# Minibinder substitutions against a cyanobacterial LytB domain protein

The target was the sporulation stage II protein D amidase enhancer LytB N-terminal domain-containing protein from Cyanophyceae.

Target sequence: MKNKRTKPGNFGGIEPLSIAAPVPPRPEGAGLLGGFLRSPLVMSFGLATLLSGGLTLWLLRTLLPSTAALPEPLAAPQRPLPRPLLDGRSPLLGTPNIPNKAPTTAPPATPHAKTIVPAVPPVALQPVPPSQDPAPQVRVAIARDHAHLTVGTAVATPVTNDQQQVMTQLIPSQGATVTAREGILFWNGQPLAASLWIRPSNQLTFVGSKWYRGVVRLIAQGNTVTAVNQVDLEQYLVSVVGSEVYPDWPMATLKAQAIAARSYALAQMFQPASRFFDLGNDERWQVYRGIETEWTTGHAAVQATRGIVLTKSGRVMVSMYAATDDIVREVFGGRGMSQTGAYELGKRGYNHLQILGTYYPGAGLSQIQTQ

Starting minibinder: DDDDDEEFRRLVRFILRRIAEAADEGDFEEIRRLLSVLSTVIDAYENGEWTIEQLKFFLRHFLRR

Predicted starting complex, target first:
Amino acid sequence: MKNKRTKPGNFGGIEPLSIAAPVPPRPEGAGLLGGFLRSPLVMSFGLATLLSGGLTLWLLRTLLPSTAALPEPLAAPQRPLPRPLLDGRSPLLGTPNIPNKAPTTAPPATPHAKTIVPAVPPVALQPVPPSQDPAPQVRVAIARDHAHLTVGTAVATPVTNDQQQVMTQLIPSQGATVTAREGILFWNGQPLAASLWIRPSNQLTFVGSKWYRGVVRLIAQGNTVTAVNQVDLEQYLVSVVGSEVYPDWPMATLKAQAIAARSYALAQMFQPASRFFDLGNDERWQVYRGIETEWTTGHAAVQATRGIVLTKSGRVMVSMYAATDDIVREVFGGRGMSQTGAYELGKRGYNHLQILGTYYPGAGLSQIQTQ
Amino acid sequence: DDDDDEEFRRLVRFILRRIAEAADEGDFEEIRRLLSVLSTVIDAYENGEWTIEQLKFFLRHFLRR
């Protein structure tokens, strides 16, 4: 049964950053991006975030190398595909070998065929340090309605049913082909269960063509397979930020994107799209591409803004964003963040609070409560 | 609900305007693309499968400006 009776953002577990001076309404000539930003009201927004008694102290433990990739739009004009970005800049990690995408199409869906899973890039094998505060887990549908799906792990991993009974095992770097028939998952052609869980000790699972952090649940939905990634919200956001914007954008812009993306995701968690997942990763939602879009700058932005969300009228904001001002105007009715506009503001020295105040007037900031 | 229906009609009118602009430019590949987008949006909204926010996020992927 879906838990849809509660409205987004209006419950316990979210503490408003009260005492925050409200972001002043922009003057009626909104869009004064011509850099007239000597308004004292705009500058006061940044001071309010520190007055909350619930502010959580954050520690940066480990930076993950990342690659940036542009999202693949379904109806985008034909554009040259960008070259894969290599993360050779992190001093904590060796030369990364994060593929632009998983190699090869899945092999034919024969019941006994062995599937080769690409190696996990060396940079992703380093442990993510535990958060000092637990973060909420988001449930992301990373594959929906597939006739077959390849899964794998880099470490030996038991595969369990909903009662934690071991049904089979993933052998390191050897994948499995998962199909469904009449509400039952078939594992390399053998019927196992209606639902299966993959919980690798290193929290990296290969699904379809990408590696994902956290755990993965497989669900038979009639004759198709759905894969749901249960992942720490803050880890999820590193991939989202890296998928939505570029790694060399101003840090203020990356921080604004992180807060907007966190608010959007949390709002979806309060009104889940399904009893099985909160949101998906297709065109209806945020771009989420697993570890291939985790950059060091994206990680820094997410960590610096950990747990901070936009709120309005006592609720977590469904913070919409798009690539350009024109799309925000025409599709969102002017309500949302222009990513290229935020880039320009960041280049001009605006901090992330000033950027957010520009695009989300009347919004406040709140801190996710972890206790 | 009534606010969502009005916003949905605004989005439909916007897509139809883009189709008309593509016709004025003789860009029939764009017309076919936008007709497919429009059909998807109508089916998804009419069947109650997508929220207005999901429609907007979907459209942000398909619109070049």
């Amino acid at each position: 049964m879906k838990n849809k009776r509660t409205k987004p953002g209006n419950f316990g577990g979210i503490e408003p950053l009260s005492i925050a001076a409200p972001v002043p309404p922009r003057p009626e000539g909104a869009g004064l991006l011509g850099g007239f930003l000597r308004s004292p009201l705009v500058m006061s927004f940044g001071l309010a975030t520190l007055l909350s008694g619930g502010l959580t102290l954050w520690l940066l433990r480990t930076l993950l190398p990342s690659t940036a990739a542009l999202p693949e739009p379904l109806a985008a004009p034909q554009r040259p595909l960008p070259r894969p970005l290599l993360d050779g800049r992190s001093p904590l990690l060796g030369t990364p070998n994060i593929p632009n995408k998983a190699p090869t199409t899945a092999p034919p869906a024969t019941p006994h065929a062995k599937t080769i899973v690409p190696a996990v890039p060396p940079v992703a094998l380093q442990p993510v340090p535990p958060s000092q505060d637990p973060a909420p887990q988001v449930r992301v549908a990373i594959a929906r309605d597939h006739a077959h799906l390849t899964v794998g792990t880099a470490v030996a991993t038991p595969v369990t049913n909903d009662q934690q009974q071991v049904m089979t095992q993933l052998i390191p770097s050897q994948g499995a082909t998962v199909t469904a028939r009449e509400g039952i998952l078939f594992w390399n052609g053998q019927p196992l269960a209606a639902s299966l869980w993959i919980r690798p000790s290193n929290q990296l699972t290969f699904v379809g063509s990408k590696w994902y952090r956290g755990v993965v649940r497989l669900i038979a939905q009639g004759n198709t397979v759905t894969a749901v990634n249960q992942v720490d919200l803050e880890q999820y956001l590193v991939s989202v930020v890296g998928s939505e914007v570029y790694p060399d954008w101003p840090m203020a812009t990356l921080k604004a994107q992180a807060i907007a993306a966190r608010s959007y995701a949390l709002a979806q968690m309060f009104q889940p799209a399904s009893r099985f997942f909160d949101l998906g990763n297709d065109e209806r939602w945020q771009v989420y591409r697993g570890i291939e879009t985790e950059w060091t700058t994206g990680h820094a932005a997410v960590q610096a803004t950990r747990g901070i969300v936009l709120t309005k009228s006592g609720r977590v904001m469904v913070s919409m964003y798009a690539a350009t001002d024109d799309i925000v105007r025409e599709v969102f009715g002017g309500r949302g963040m222009s990513q290229t506009g935020a880039y320009e503001l960041g280049k001009r020295g605006y901090n992330h609070l000033q950027i957010l105040g520009t695009y989300y007037p009347g919004a406040g900031l709140s801190q996710i409560q972890t206790q | 609900d009534d606010d969502d229906d009005e916003e949905f009609r605004r989005l439909v009118r916007f897509i139809l305007r883009r189709i008309a602009e593509a016709a004025d430019e003789g860009d029939f590949e764009e017309i076919r693309r936008l007709l497919s987008v429009l059909s998807t949006v109508i089916d998804a909204y009419e069947n109650g499968e997508w929220t207005i926010e999901q429609l907007k996020f979907f459209l942000r992927h398909f619109l070049r400006r």

Every structure and binding outcome below was computed rather than measured.

## E49T and Q54E

With E to T at position 49 and Q to E at position 54, computed binding fell far below the reference (the best design so far, initially the starting one). In the binder's third helix, Q54 had rested against target R284 and W285. E54 formed a salt bridge with R284 but left W285, while T49 only grazed R284. The binder shifted, and its R10 and F58 lost backbone hydrogen bonds to the target.

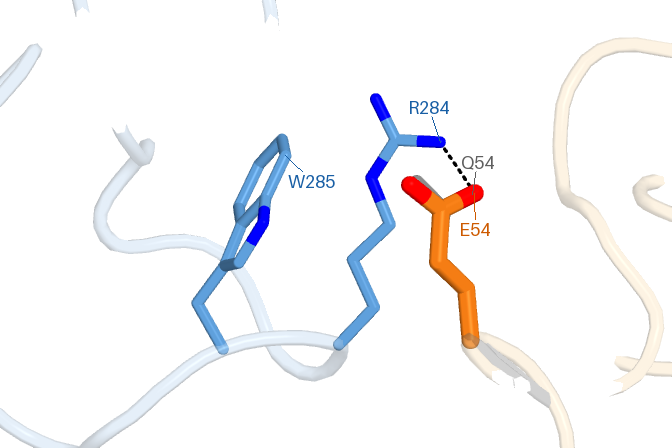
Q54E beside target R284 and W285, with the old side chain gray, the new one orange and target residues blue. Throughout, dashed lines are the polar contacts of just the one model drawn; some don't hold up in repeat predictions, and the text doesn't count them.

## R60M and R65A

R to M at position 60 and R to A at position 65 sent computed binding sharply down, leaving no reliable pose. Binder R60 had formed a salt bridge with target E244, hydrogen-bonded to the Y321 backbone and packed against Y321, A322 and F332. Methionine cannot reproduce those polar contacts, a plausible cause, although removal of the terminal R65 may also have mattered.

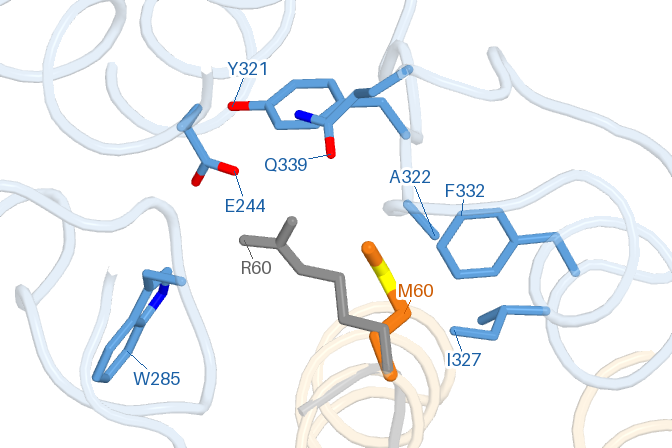
R60M overlaid on the earlier pose, near target E244, Y321, A322 and F332.

## E49T

Alone, E to T at position 49 lowered computed binding. This binder loop position went from no steady contact to merely brushing target R284. In the shifted pose, binder Q54 left target W285, F57 left R284, and R60 left F332 while gaining backbone bonds. Threonine probably contributed to the first mutant's decline too.

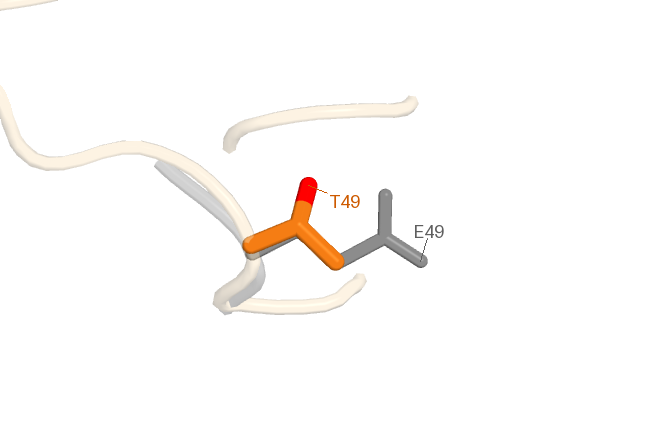
E49T, with no target residue near enough to draw.

## S36E

Computed binding held about level with S to E at position 36. Neither side chain, on the binder's second helix, made steady contact with the target. The pose shifted and binder Q54 lost target W285, at little apparent cost. The starting design remained the reference.

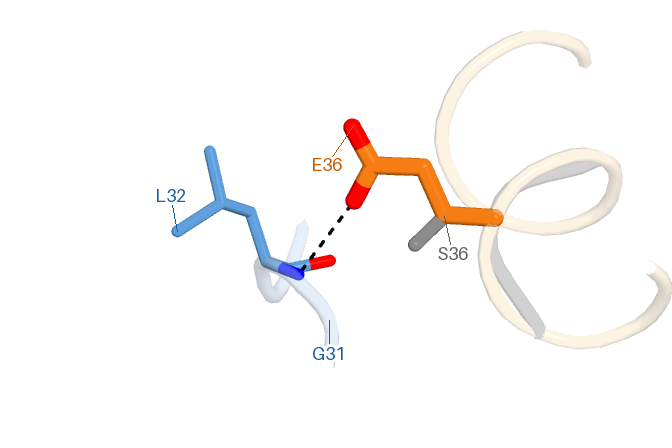
S36E with target G31 and L32.

## F58I and R65K

A mutant carrying F to I at position 58 and R to K at position 65 showed a steep drop in computed binding and no dependable pose. Binder F58 had shared a backbone hydrogen bond with target E283, and beta-branched isoleucine might have disturbed that geometry. However, this was the second collapse involving R65, despite its lack of steady contacts, so the cause remained ambiguous.

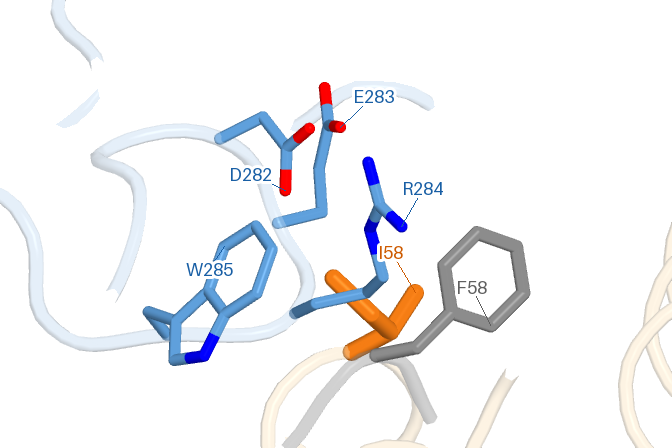
F58I overlaid on the earlier pose, beside target D282, E283, R284 and W285.

## L63R

L to R at position 63 brought computed binding down. In the binder's tail, leucine had lightly touched target I327 and V331, whereas arginine brushed only I327. Binder F57 also lost target R284 and F332 as the pose moved. A charged group probably suited this nonpolar patch poorly.

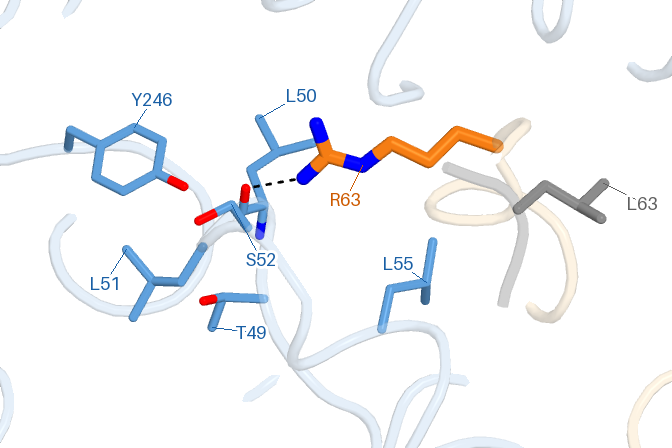
L63R with target T49, L50, L51, S52, L55 and Y246.

## R60H and F62T

R to H at position 60 with F to T at position 62 left computed binding essentially unchanged. Binder H60 replaced the salt bridge to target E244 with a hydrogen bond, kept the packing against Y321, A322 and F332, and bonded to the A323 backbone. T62 grazed target E283, and binder H61 also reached E244. Set beside the methionine mutant, this suggested that hydrogen bonding at position 60 could suffice without a full charge. Neither substitution was kept.

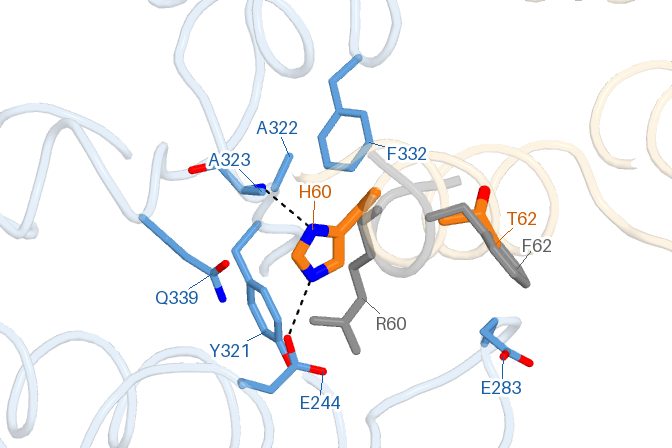
R60H and F62T near target E244, E283, Y321, A322, A323 and F332.

## F14W and R33A

Computed binding hardly moved after F to W at position 14 and R to A at position 33. On the binder's first helix, tryptophan lay against target E330 as phenylalanine had, so the larger ring found no new partner. A33 picked up target G94, while binder L59 lost V331 and R60 lost packing against Y321. These changes may have offset each other, and the reference stood.

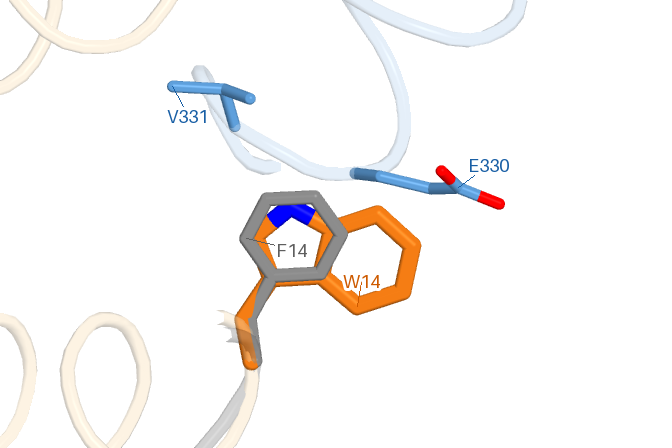
F14W beside target E330 and V331.

## L11F

L to F at position 11 cut computed binding heavily. Both side chains, on the binder's first helix, packed against target V331, but the bulkier ring apparently displaced the binder. Its R10 lost a hydrogen bond to the V331 backbone, and its F57 came away from target Y321 and F332. A new salt bridge from binder R18 to target D326 did not compensate.

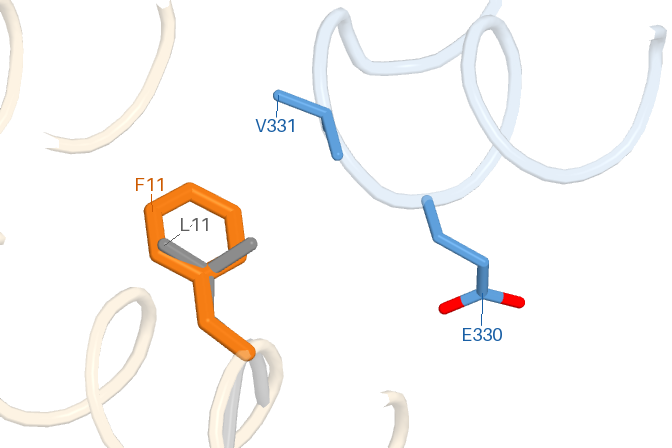
L11F beside target E330 and V331.

## L11D and Q54I

Combining L to D at position 11 with Q to I at position 54 drove computed binding far down, with no trustworthy pose. Aspartate put a negative charge where leucine had met target V331, next to the acidic E330. Isoleucine removed the polar group beside target R284. Either substitution could have been responsible.

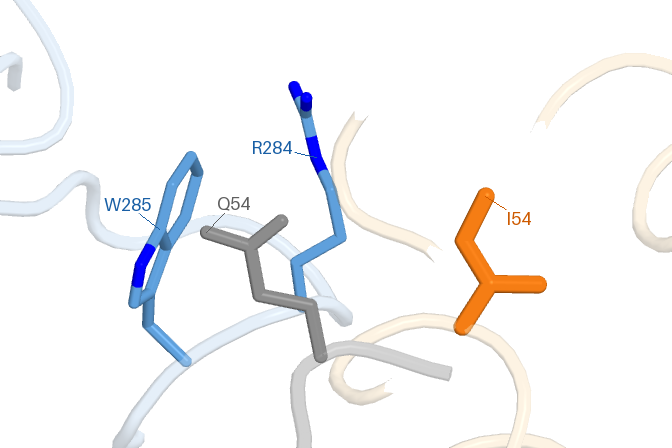
Q54I overlaid on the earlier pose, beside target R284 and W285.

## E53A and L63F

Computed binding went up with E to A at position 53 and L to F at position 63. Binder E53 had lain against target V318 and M320, and alanine kept only M320. F63 lightly touched target I327. Removing a charge from a nonpolar surface may have helped, but the contacts did not clearly explain the gain, and neither substitution was tested alone. This mutant became the reference.

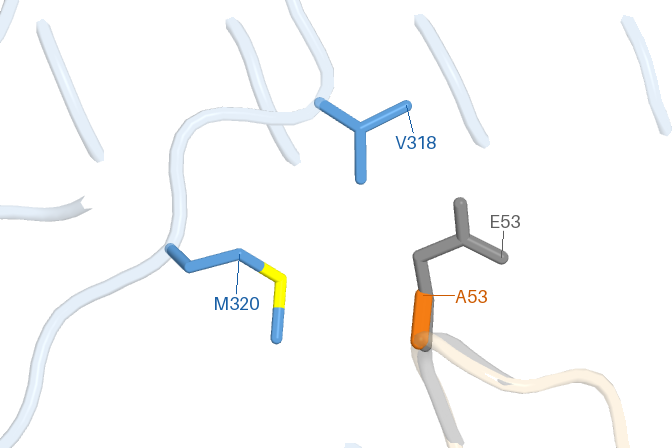
E53A beside target V318 and M320.

## K56R

K to R at position 56 produced a large fall in computed binding. On the binder's third helix, lysine had packed against target V331 and F332. Arginine kept both and added M320, but brought its charge close to target R335. Repulsion likely outweighed the extra packing.

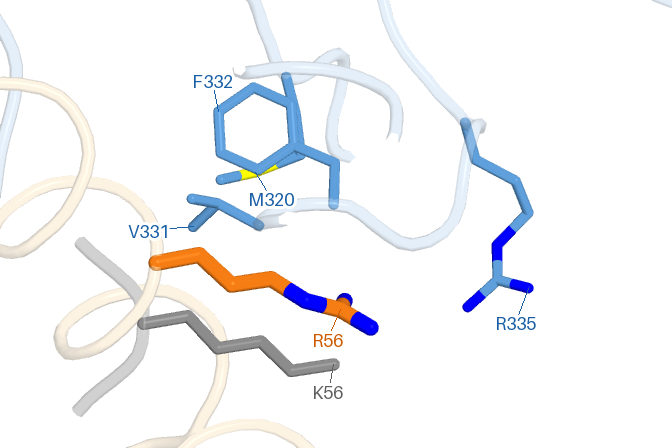
K56R among target M320, V331, F332 and R335.

## N47D and F57K

After N to D at position 47 and F to K at position 57, computed binding plunged and the pose became uncertain. Binder N47 had made no steady contact, whereas F57 had nestled among target Y264, R284, W285, Q286, M320, Y321 and F332. Putting a charge into that largely aromatic pocket was the likelier cause.

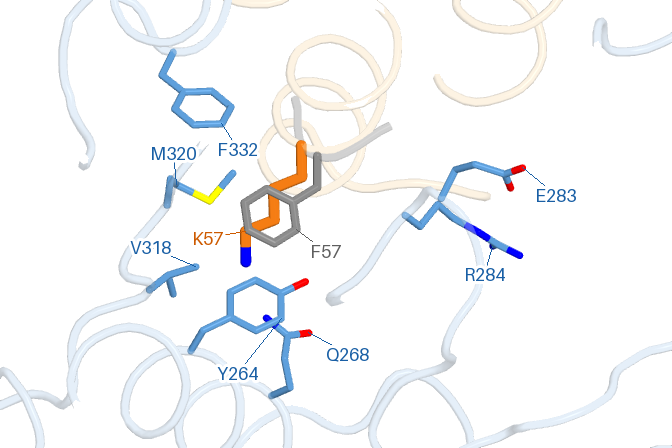
F57K overlaid on the earlier pose, near target Y264, R284, M320 and F332.

## L16H and E46K

L to H at position 16 together with E to K at position 46 reduced computed binding. Binder L16 had packed against target F45, a contact the more polar histidine lost. Position 46 had no steady partner before or after. Lost hydrophobic packing was a possible reason, though the charge reversal could not be excluded.

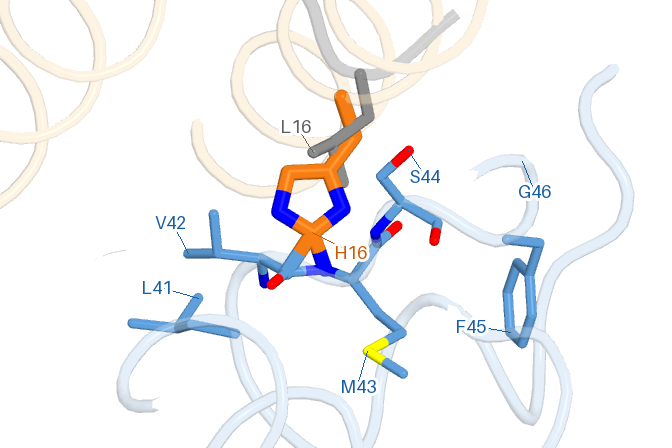
L16H near target residues L41 through G46.

## Q54E

Added to the reference containing A53 and F63, Q to E at position 54 raised computed binding. Binder E54 again gave up target W285 and formed a salt bridge with R284. Binder F58 now packed against R284 and the E49 backbone hydrogen-bonded to it, although A53 left target M320 and F57 lost R284 and Q286. Charge pairing probably drove the gain. The first mutant's decline may therefore have reflected T49 or the different background. This mutant became the reference.

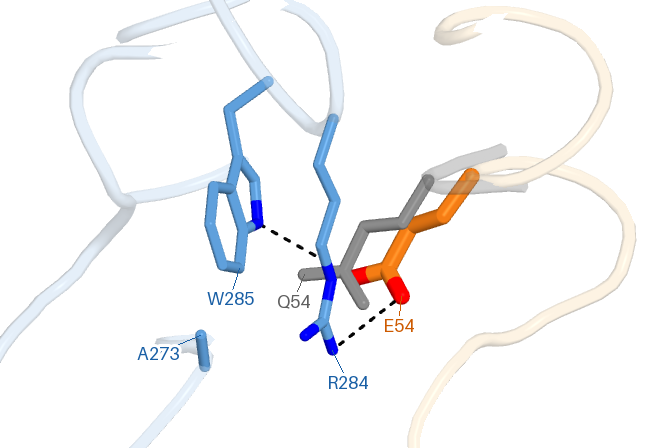
Q54E with target A273, R284 and W285.

## S36E

On this reference, S to E at position 36 made computed binding go down. The binder adopted a different pose, yet neither side chain touched the target steadily, so the contacts offered no explanation. A substitution that had been neutral earlier was unfavorable here, and serine stayed.

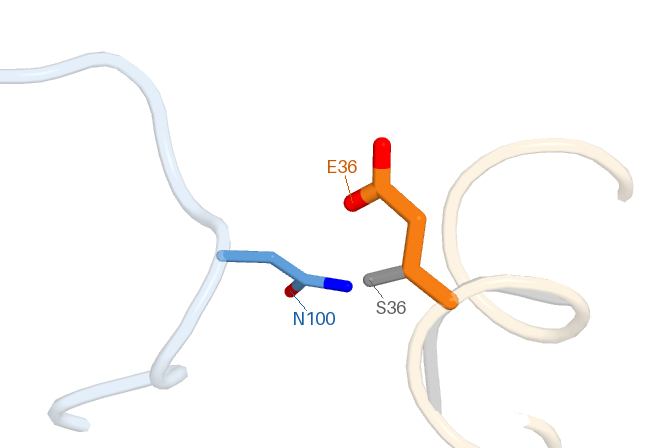
S36E with target N100.

## The final design

The best design carried E to A at position 53, Q to E at position 54 and L to F at position 63. Its computed binding was far above that of the start, and its interface was confidently predicted.

Final sequence: DDDDDEEFRRLVRFILRRIAEAADEGDFEEIRRLLSVLSTVIDAYENGEWTIAELKFFLRHFFRR

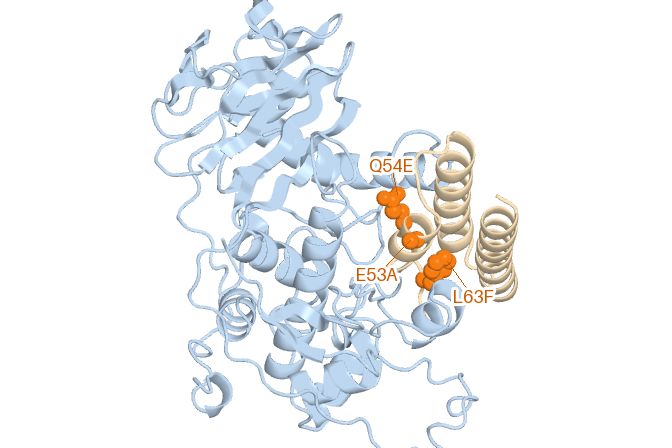
The final complex, with the target pale blue, the binder pale orange and side chains differing from the start as orange spheres.

## What the predictions favored

The predictions favored a binder whose third helix carried the interface. That meant an aromatic residue at position 57 against target Y264, W285, M320 and Y321, an acid at 54 paired with R284, and a hydrogen-bond donor at 60 for E244. Lysine suited position 56, over target V331 and F332. Alanine at 53 and phenylalanine at 63 were favored as a pair.

On the first helix, the models preferred leucine at 11 and accepted either tested aromatic at 14. In the final pose, binder R17 and R18 paired with target E330, F58 packed against L70, E283 and R284, and R65 paired with D326, giving reason to retain them.

The predictions argued against arginine at binder positions 56 or 63, extra bulk at 11 and threonine at 49. Charge at 11 or 57 and methionine at 60 also looked risky, though each was tested only alongside another substitution. Even position 36, with no steady contact, was not safe to change in every background.